# Shaping a minibinder to a VCBS repeat-containing protein

The binder covers a stretch of strands and loops on a bacterial VCBS repeat-containing protein, a surface where exposed phenylalanines lie among small, polar residues. It is an 89-residue minibinder that meets this surface mainly through its first strand, its first helix and the adjoining loops. All structures and binding outcomes described here come from computational prediction, not from measurement.

Target sequence: MPNEVWTDVPFFGSKGTFFADVTGDGLADLIAVNSNGIIIRRSCESSFGPNEVWSSTAFYGEKSTFFADVNGDGKADAIAVNNNGILVRKAFNN

Starting binder sequence: QLLIFLSFMVPDENGNWVRFNLPLRISKKQANKIARIQSRFARRFLRSGASGSAEDQKAFMRALAKLFREEGIELSPEAERELARYLEQ

Predicted complex (target, then binder):
């Protein structure tokens, strides 16, 4: 881990930190993927909103994790790349 | 502007894949452009059936480096050296 002088109040996921439009509003949201779930911050006017639970259960790839809209609904979905296949967890409509 | 981390998987000196976290100070407009690149490479990855090779990860990181240069996004000197070293290996 490098010594950083760029830190303040970081938004960080232990399994990765990403930007993607998971709400379908056309603006990138912040995404923190952790060992126990996924937290997001929705894009707001001039900032990002508070932490929200996007997934209350673990979802990440052994090899990699990505976010992209794979089903055409305008919301980025979570993609877990594992040794034995690829899993997709789509953004919930509820 | 926001201080945010963007994560990559890069090989270490022993060939093990480790997470590299790139601190960025970016606008929300720039975050949207980064998100489009992430989405493009994720879909390319899925469409090709690729196993997530080092070459695919380098292609993604090269696209980001190009965007950073075009947008004037500043990296810390340490982050710039590490990114350049990885892309030039």
């Amino acid at each position: 881990m490098p010594n950083e002088v760029w830190t303040d109040v970081p938004f960080f996921g232990s399994k990765g930190t990403f930007f993607a439009d998971v709400t379908g509003d056309g603006l990138a949201d912040l995404i923190a993927v952790n060992s126990n779930g996924i937290i997001i911050r929705r894009s707001c006017e001039s900032s990002f909103g508070p932490n929200e639970v996007w997934s209350s259960t673990a979802f990440y790839g052994e090899k990699s994790t990505f976010f992209a809209d794979v089903n055409g609904d305008g919301k980025a979905d979570a993609i877990a790349v594992n040794n034995n296949g690829i899993l997709v967890r789509k953004a919930f409509n509820n | 502007q926001l201080l945010i981390f963007l994560s990559f998987m890069v090989p270490d000196e022993n060939g093990n894949w480790v997470r590299f976290n790139l601190p960025l100070r970016i606008s929300k407009k720039q975050a949207n452009k980064i998100a489009r690149i992430q989405s493009r490479f994720a879909r390319r990855f899925l469409r090709s059936g690729a196993s997530g090779s080092a070459e695919d990860q380098k292609a993604f990181m090269r696209a980001l480096a190009k965007l950073f240069r075009e947008e004037g996004i500043e990296l810390s000197p340490e982050a710039e050296r590490e990114l350049a070293r990885y892309l030039e290996q």

Each step makes one or more swaps in the incumbent, the best design so far, and is judged against it.

## The first helix and the approach to it

Step 1 makes R25Y in the loop before the first helix, where the binder's Arg25 has no consistent contact with the target. Predicted affinity is essentially unchanged, and the starting design remains the incumbent. Tyr25 rests against the target's Val5, a contact that seems too peripheral to matter.

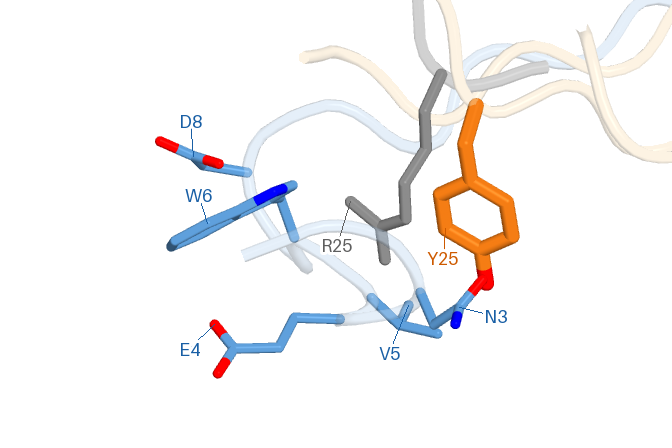
R25Y near the target's Val5, Trp6 and Asp8, with the old side chain gray, the new one orange and target residues blue. Only one of the repeated predictions is pictured each time, with dashes for its possible hydrogen bonds; a bond that most other predictions lack is treated as absent in the text.

Step 2, Q38V, replaces a helix glutamine that hydrogen-bonds to the backbone of the target's Phe19. The variant is predicted to bind more weakly and is set aside. It cannot be placed reliably on the target, plausibly because valine is short, has no amide to make that bond and is a poorer helix former.

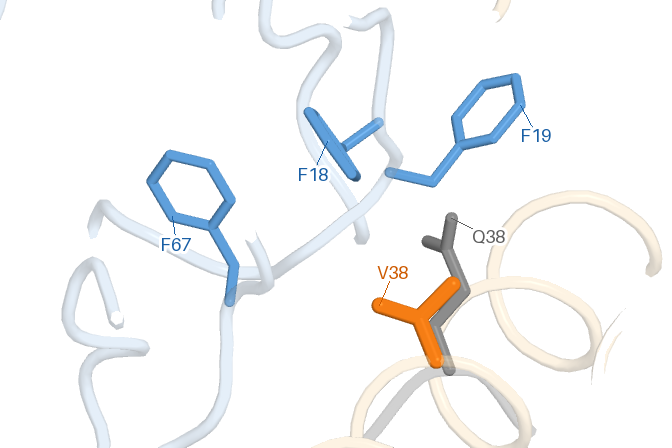
Q38V with the target's Phe18, Phe19 and Phe67.

Step 3 combines L24F/R25K. The binder's Leu24, in the second strand, only grazes the target's Phe19, and Arg25 has no lasting partner. Predicted affinity falls, and neither swap is kept. No dependable complex emerges. Since position 25 accepts tyrosine, the bulkier ring at 24 is the likelier culprit, though the pair is not separated.

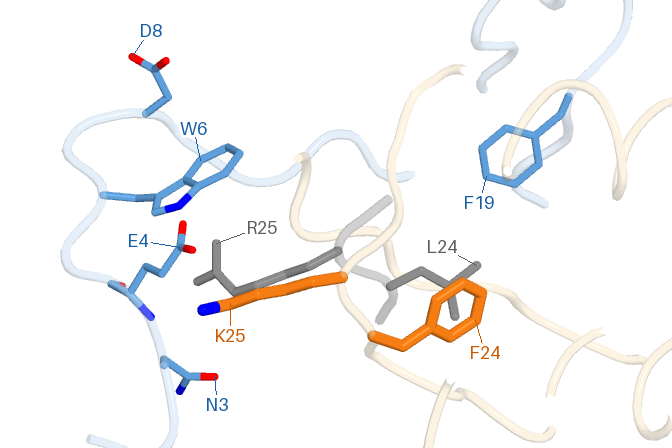
L24F/R25K with the target's Trp6, Asp8 and Phe19.

In step 4, L46Q/E74K alters a helix leucine lying against the target's Val70, Ile79 and Ile86, together with a loop glutamate that has no regular target contact. The calculation disfavors the pair, which is dropped. The binder's position becomes uncertain. A polar amide would suit that aliphatic patch poorly, but the charge reversal at 74 may also contribute.

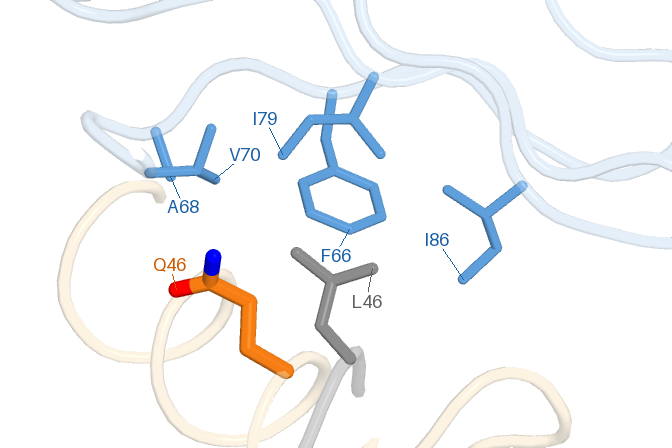
L46Q with the target's Phe66, Val70, Ile79 and Ile86.

Step 5 tries S39T at a helix serine that contacts the target's Ala68. The variant is predicted to bind about as well, so the incumbent stays. Thr39 merely brushes the target's Phe67, and its added methyl group apparently finds little to fill.

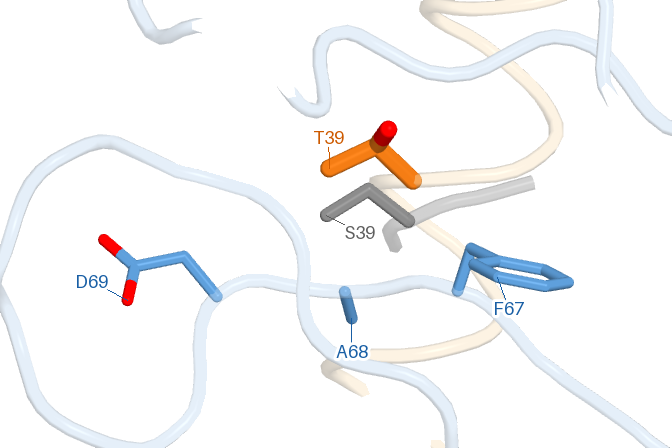
S39T with the target's Phe67, Ala68 and Asp69.

Step 6 makes A35L/L46Q. The binder's Ala35 sits against the target's Phe19, while Leu46 covers Val70, Ile79 and Ile86. Predicted affinity decreases, and the variant is discarded. Its placement is unresolved. Leucine may be too large for the space beside Phe19, but L46Q also appears in step 4 and could account for both losses.

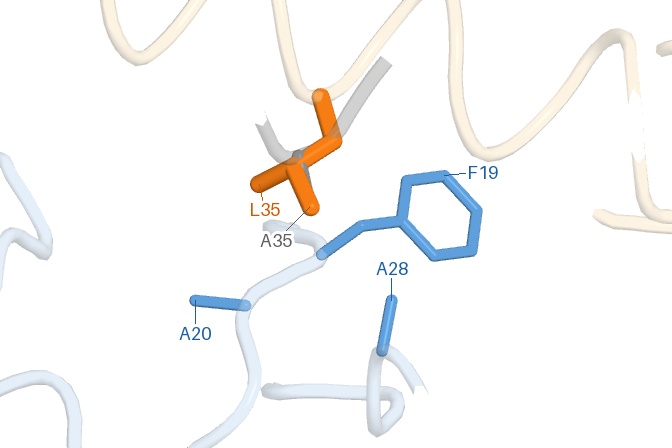
A35L with the target's Phe19, Ala20 and Ala28.

## The binder's strands

Step 7, N21S, shortens a second-strand asparagine that makes glancing contact with the target's Phe12. Predicted affinity holds level, and the swap is not adopted. Ser21 has no steady partner. Elsewhere, the binder's Lys28 settles against the target's Ser43, and its Ser7 leaves Gly16. The asparagine evidently contributes little.

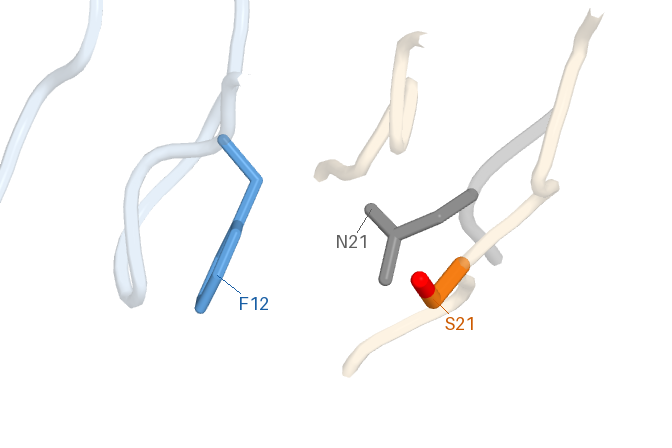
N21S beside the target's Phe12.

Step 8 introduces I4R in the first strand, where the binder's Ile4 nestles against the target's Phe19 and Leu30. The variant is predicted to bind worse, and isoleucine is retained. No trustworthy binding arrangement is found, probably because a long, charged side chain is costly to bury between these hydrophobic residues.

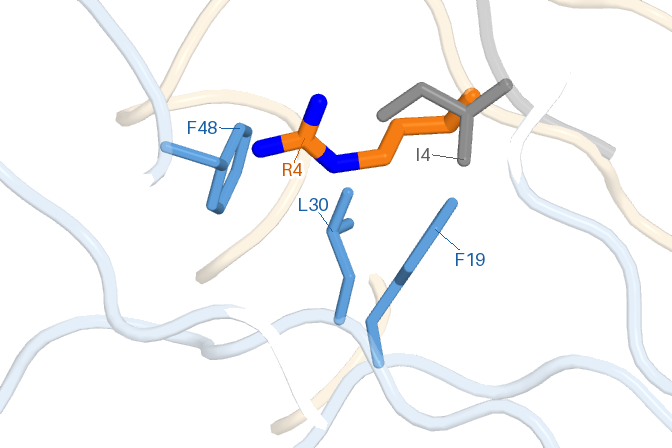
I4R, with the variant laid onto the earlier design's pose, near the target's Phe19, Leu30 and Phe48.

Step 9 is S7K. The binder's Ser7 lies against the target's Gly16 and hydrogen-bonds to the backbone of Thr17, through both its main chain and its side chain. Predicted affinity falls, so serine stays. The variant lacks a well-defined position on the target. Lysine removes the hydroxyl and may be too long for a place where the two backbones run so close.

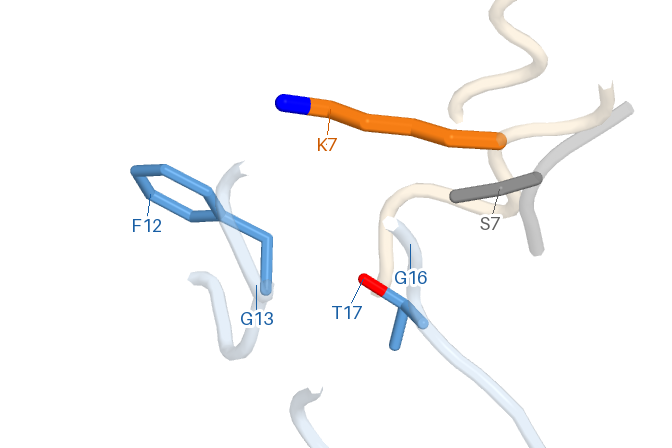
S7K with the target's Phe12, Gly13, Gly16 and Thr17.

## The two ends of the first helix

Step 10 makes R43M at a helix arginine that only just reaches the target's Asp69. The calculation has no clear preference, and the incumbent stands. Met43 leans on the target's Ala68. The binder also gains a backbone hydrogen bond from Phe5 to the target's Phe11, a salt bridge from Arg25 to Asp8 and a contact from Lys28 to Glu45. These additions bring no evident predicted benefit.

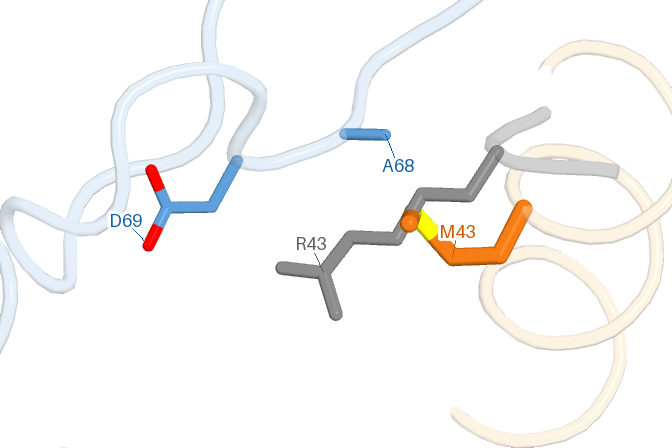
R43M with the target's Ala68 and Asp69.

Step 11, F45Y, adds a hydroxyl to a binder ring that contacts the target's Phe66 and Val81. Predicted affinity stays about the same, and the swap is passed over. Tyr45 keeps Phe66 but loses Val81, which suggests that either aromatic ring can provide the main contact.

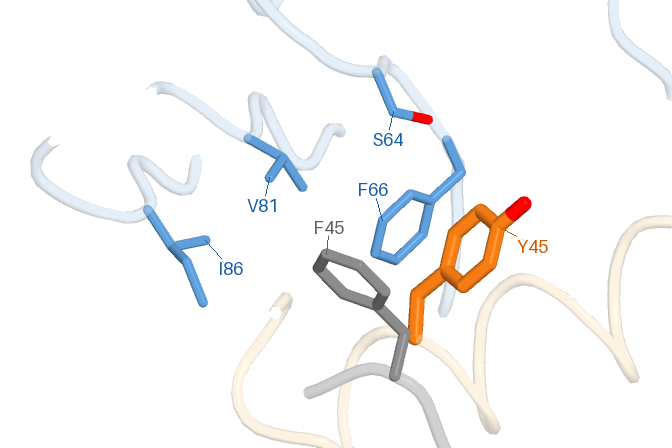
F45Y with the target's Ser64, Phe66, Val81 and Ile86.

Step 12 makes K28R at the start of the helix. The binder's Lys28 hydrogen-bonds to the target's Ser43 and to the backbone of Cys44, Glu45 and Ser47, and lies along Ser47 and Phe48. The variant is predicted to bind comparably and is not carried forward. Arg28 keeps the bonds to Cys44 and Glu45 and rests on Glu45 and Phe48, while the binder's Ser7 loses touch with Gly16. The exact hydrogen-bond pattern at this loop seems unimportant.

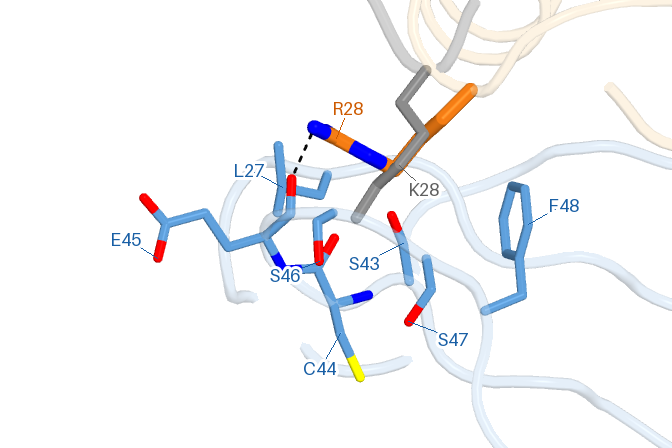
K28R with the target's Leu27 and the loop from Ser43 to Phe48.

Step 13 pairs M9P/K28P. The binder's Met9, in the first strand, skims the target's Lys63, and Lys28 makes its hydrogen bonds to the target loop running from Ser43 to Phe48. The variant is predicted to bind far more tightly and becomes the incumbent. Pro9 contacts the target's Ser64. Pro28 gives up the lysine's hydrogen bonds and fits against Ser46, Ser47 and Phe48, and the binder's Leu3 gains a backbone hydrogen bond to the target's Phe11. Proline restricts the backbone and is often comfortable in a helix's first turn, so the swaps may hold the binder in a suitable shape. Neither is tested alone, and the credit belongs to the pair.

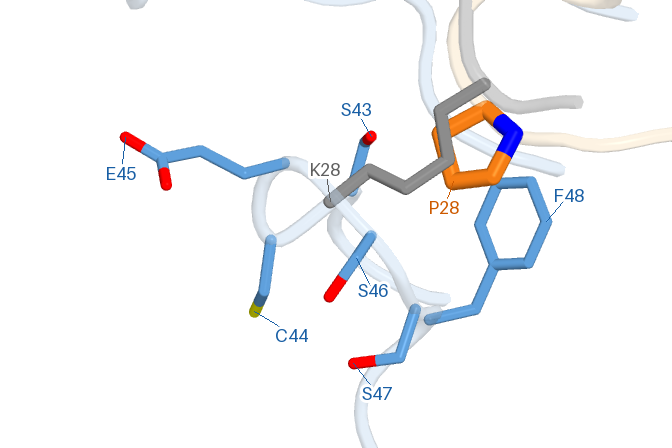
K28P with the target's loop from Ser43 to Phe48.

## The amino-terminal loop and first strand

Step 14 tries L2E on the proline-bearing incumbent, at a binder loop leucine that touches the target's Phe48. Predicted affinity scarcely moves, and leucine is kept. Glu2 forms a salt bridge with the target's Arg41, apparently exchanging a hydrophobic contact for an ionic one of similar worth.

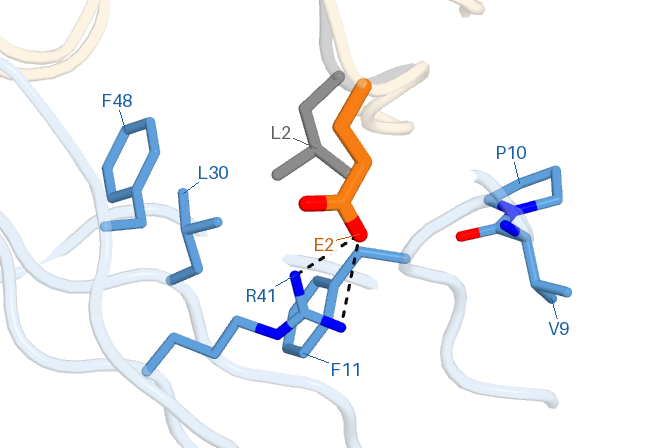
L2E with the target's Phe11, Leu30, Arg41 and Phe48.

Step 15 is F5I. In the incumbent, the binder's Phe5 lies against the target's Pro10 and Phe12 and shares a backbone hydrogen bond with Phe11. Predicted affinity rises, and the swap is carried forward. Ile5 preserves those contacts and adds a backbone hydrogen bond to the target's Thr17. The binder's Ser7 now meets Phe12 and its Gln38 bonds to the Thr17 backbone, although its Arg19 loses a bond to Ser14. Isoleucine branches at the beta carbon and favors an extended backbone, which may seat the strand more neatly.

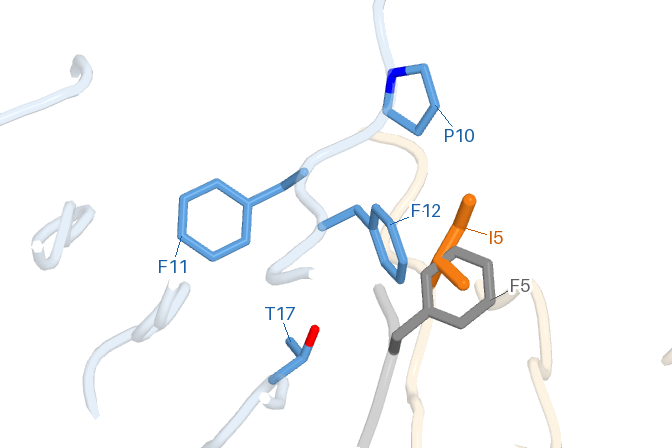
F5I with the target's Pro10, Phe11, Phe12 and Thr17.

Step 16, L6F, enlarges the next strand residue, a leucine that now only brushes the target's Thr17 and Phe19. The calculation favors the variant, which takes over as incumbent. Phe6 presses against both residues, and the binder's Ser7 recovers backbone hydrogen bonding with Thr17. The broader ring probably fills space that leucine leaves open and offers Phe19 an aromatic partner.

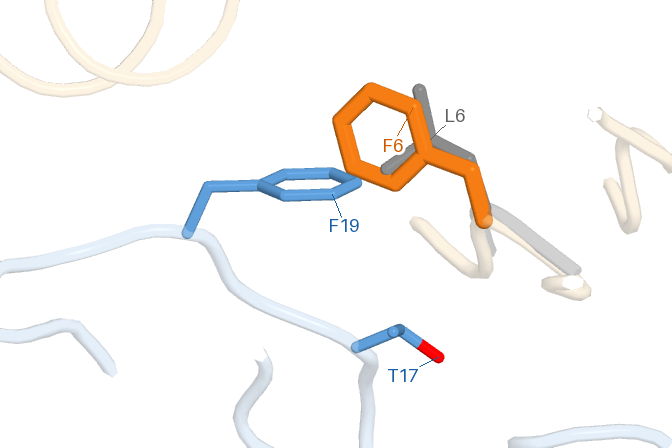
L6F with the target's Thr17 and Phe19.

Step 17 makes I5M/F6L. The binder's Ile5 contacts the target's Pro10 and Phe12 and hydrogen-bonds to Phe11 and Thr17, while Phe6 covers Thr17 and Phe19. Predicted affinity decreases sharply, and the incumbent is retained. Met5 reproduces the isoleucine's contacts, but Leu6 holds only Phe19. The binder's Leu2, Ile4 and Ser7 lose the target's Phe11, Leu30 and Phe12, respectively, while its Leu3 picks up Asp8. Undoing step 16 presumably explains part of the drop. Flexible, unbranched methionine may add to it, although its own contacts show no defect.

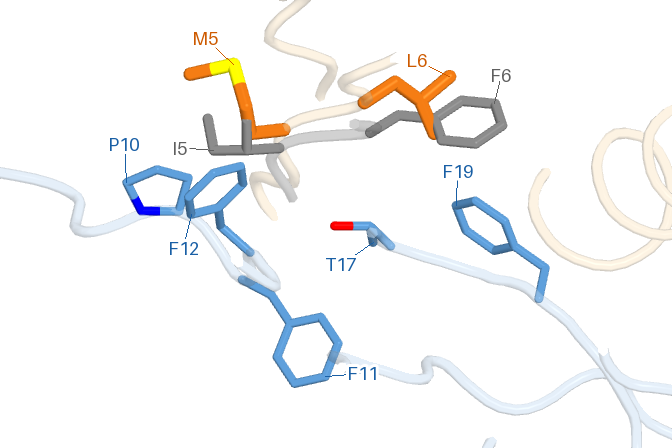
I5M/F6L with the target's Pro10, Phe11, Phe12, Thr17 and Phe19.

Step 18 combines L3N/L46A. The binder's Leu3 rests on the target's Pro10 and bonds to the Phe11 backbone, and Leu46 now contacts Phe66. The variant is predicted to bind more weakly and is not kept. Both new residues keep those partners. However, the binder's Leu2, Ile4 and Phe45 lose the target's Phe11, Leu30 and Ser64, respectively, while Ile4 gains Phe11 and Ser7 gains Gly16. Less hydrophobic surface at the two ends may loosen the fit, but the loss cannot be assigned to either swap.

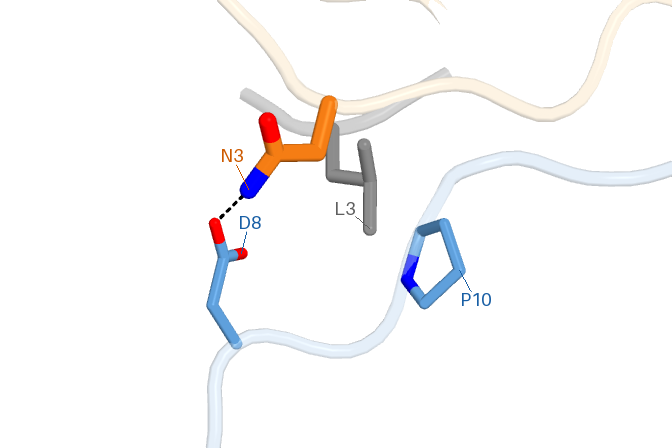
L3N with the target's Asp8 and Pro10.

## The interface as a whole

The best design is that of step 16, carrying F5I/L6F/M9P/K28P. It is predicted to bind far more tightly than the starting design, with a confidently modelled interface.

Final binder sequence: QLLIIFSFPVPDENGNWVRFNLPLRISPKQANKIARIQSRFARRFLRSGASGSAEDQKAFMRALAKLFREEGIELSPEAERELARYLEQ

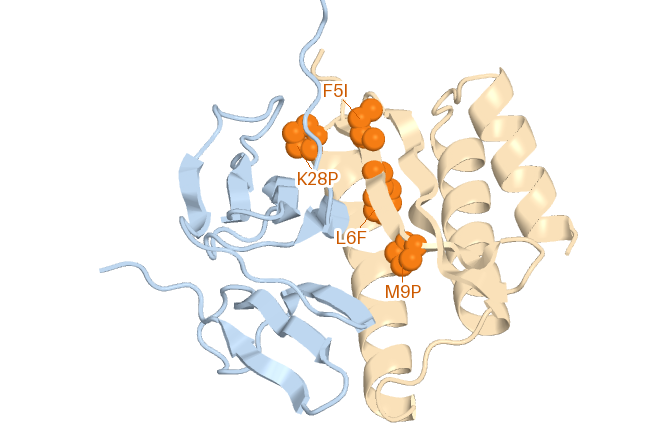
The final complex, with the target pale blue, the binder pale orange and the side chains that differ from the start shown as orange spheres.

The predictions favor a hydrophobic enclosure around the target's Phe19, supplied by the binder's Ile4, Phe6, Ile26, Ala31, Ile34 and Ala35. Beside it, the binder's residues 3, 5 and 7 make backbone hydrogen bonds to the target's Phe11 and Thr17. This stretch does best with a hydrophobic residue at 4, beta-branched isoleucine at 5, an aromatic ring at 6 and a small serine at 7.

Along the helix, the calculation prefers glutamine to valine at 38, where the amide reaches the Phe19 backbone. At the target's Phe66 it accepts phenylalanine or tyrosine at binder position 45, and leucine is the safest choice at 46. The prolines at 9 and 28, the latter against the target's Ser46 to Phe48, are strongly favored as a pair. The single swaps tried at binder positions 2, 21, 25, 39 and 43 make little predicted difference.

The predictions argue most directly against long, charged side chains at 4 and 7 and against losing the amide at 38. With less certainty, since these swaps come only in pairs, they also discourage added bulk at 24 or 35, methionine at 5, asparagine at 3, and a polar or small residue at 46.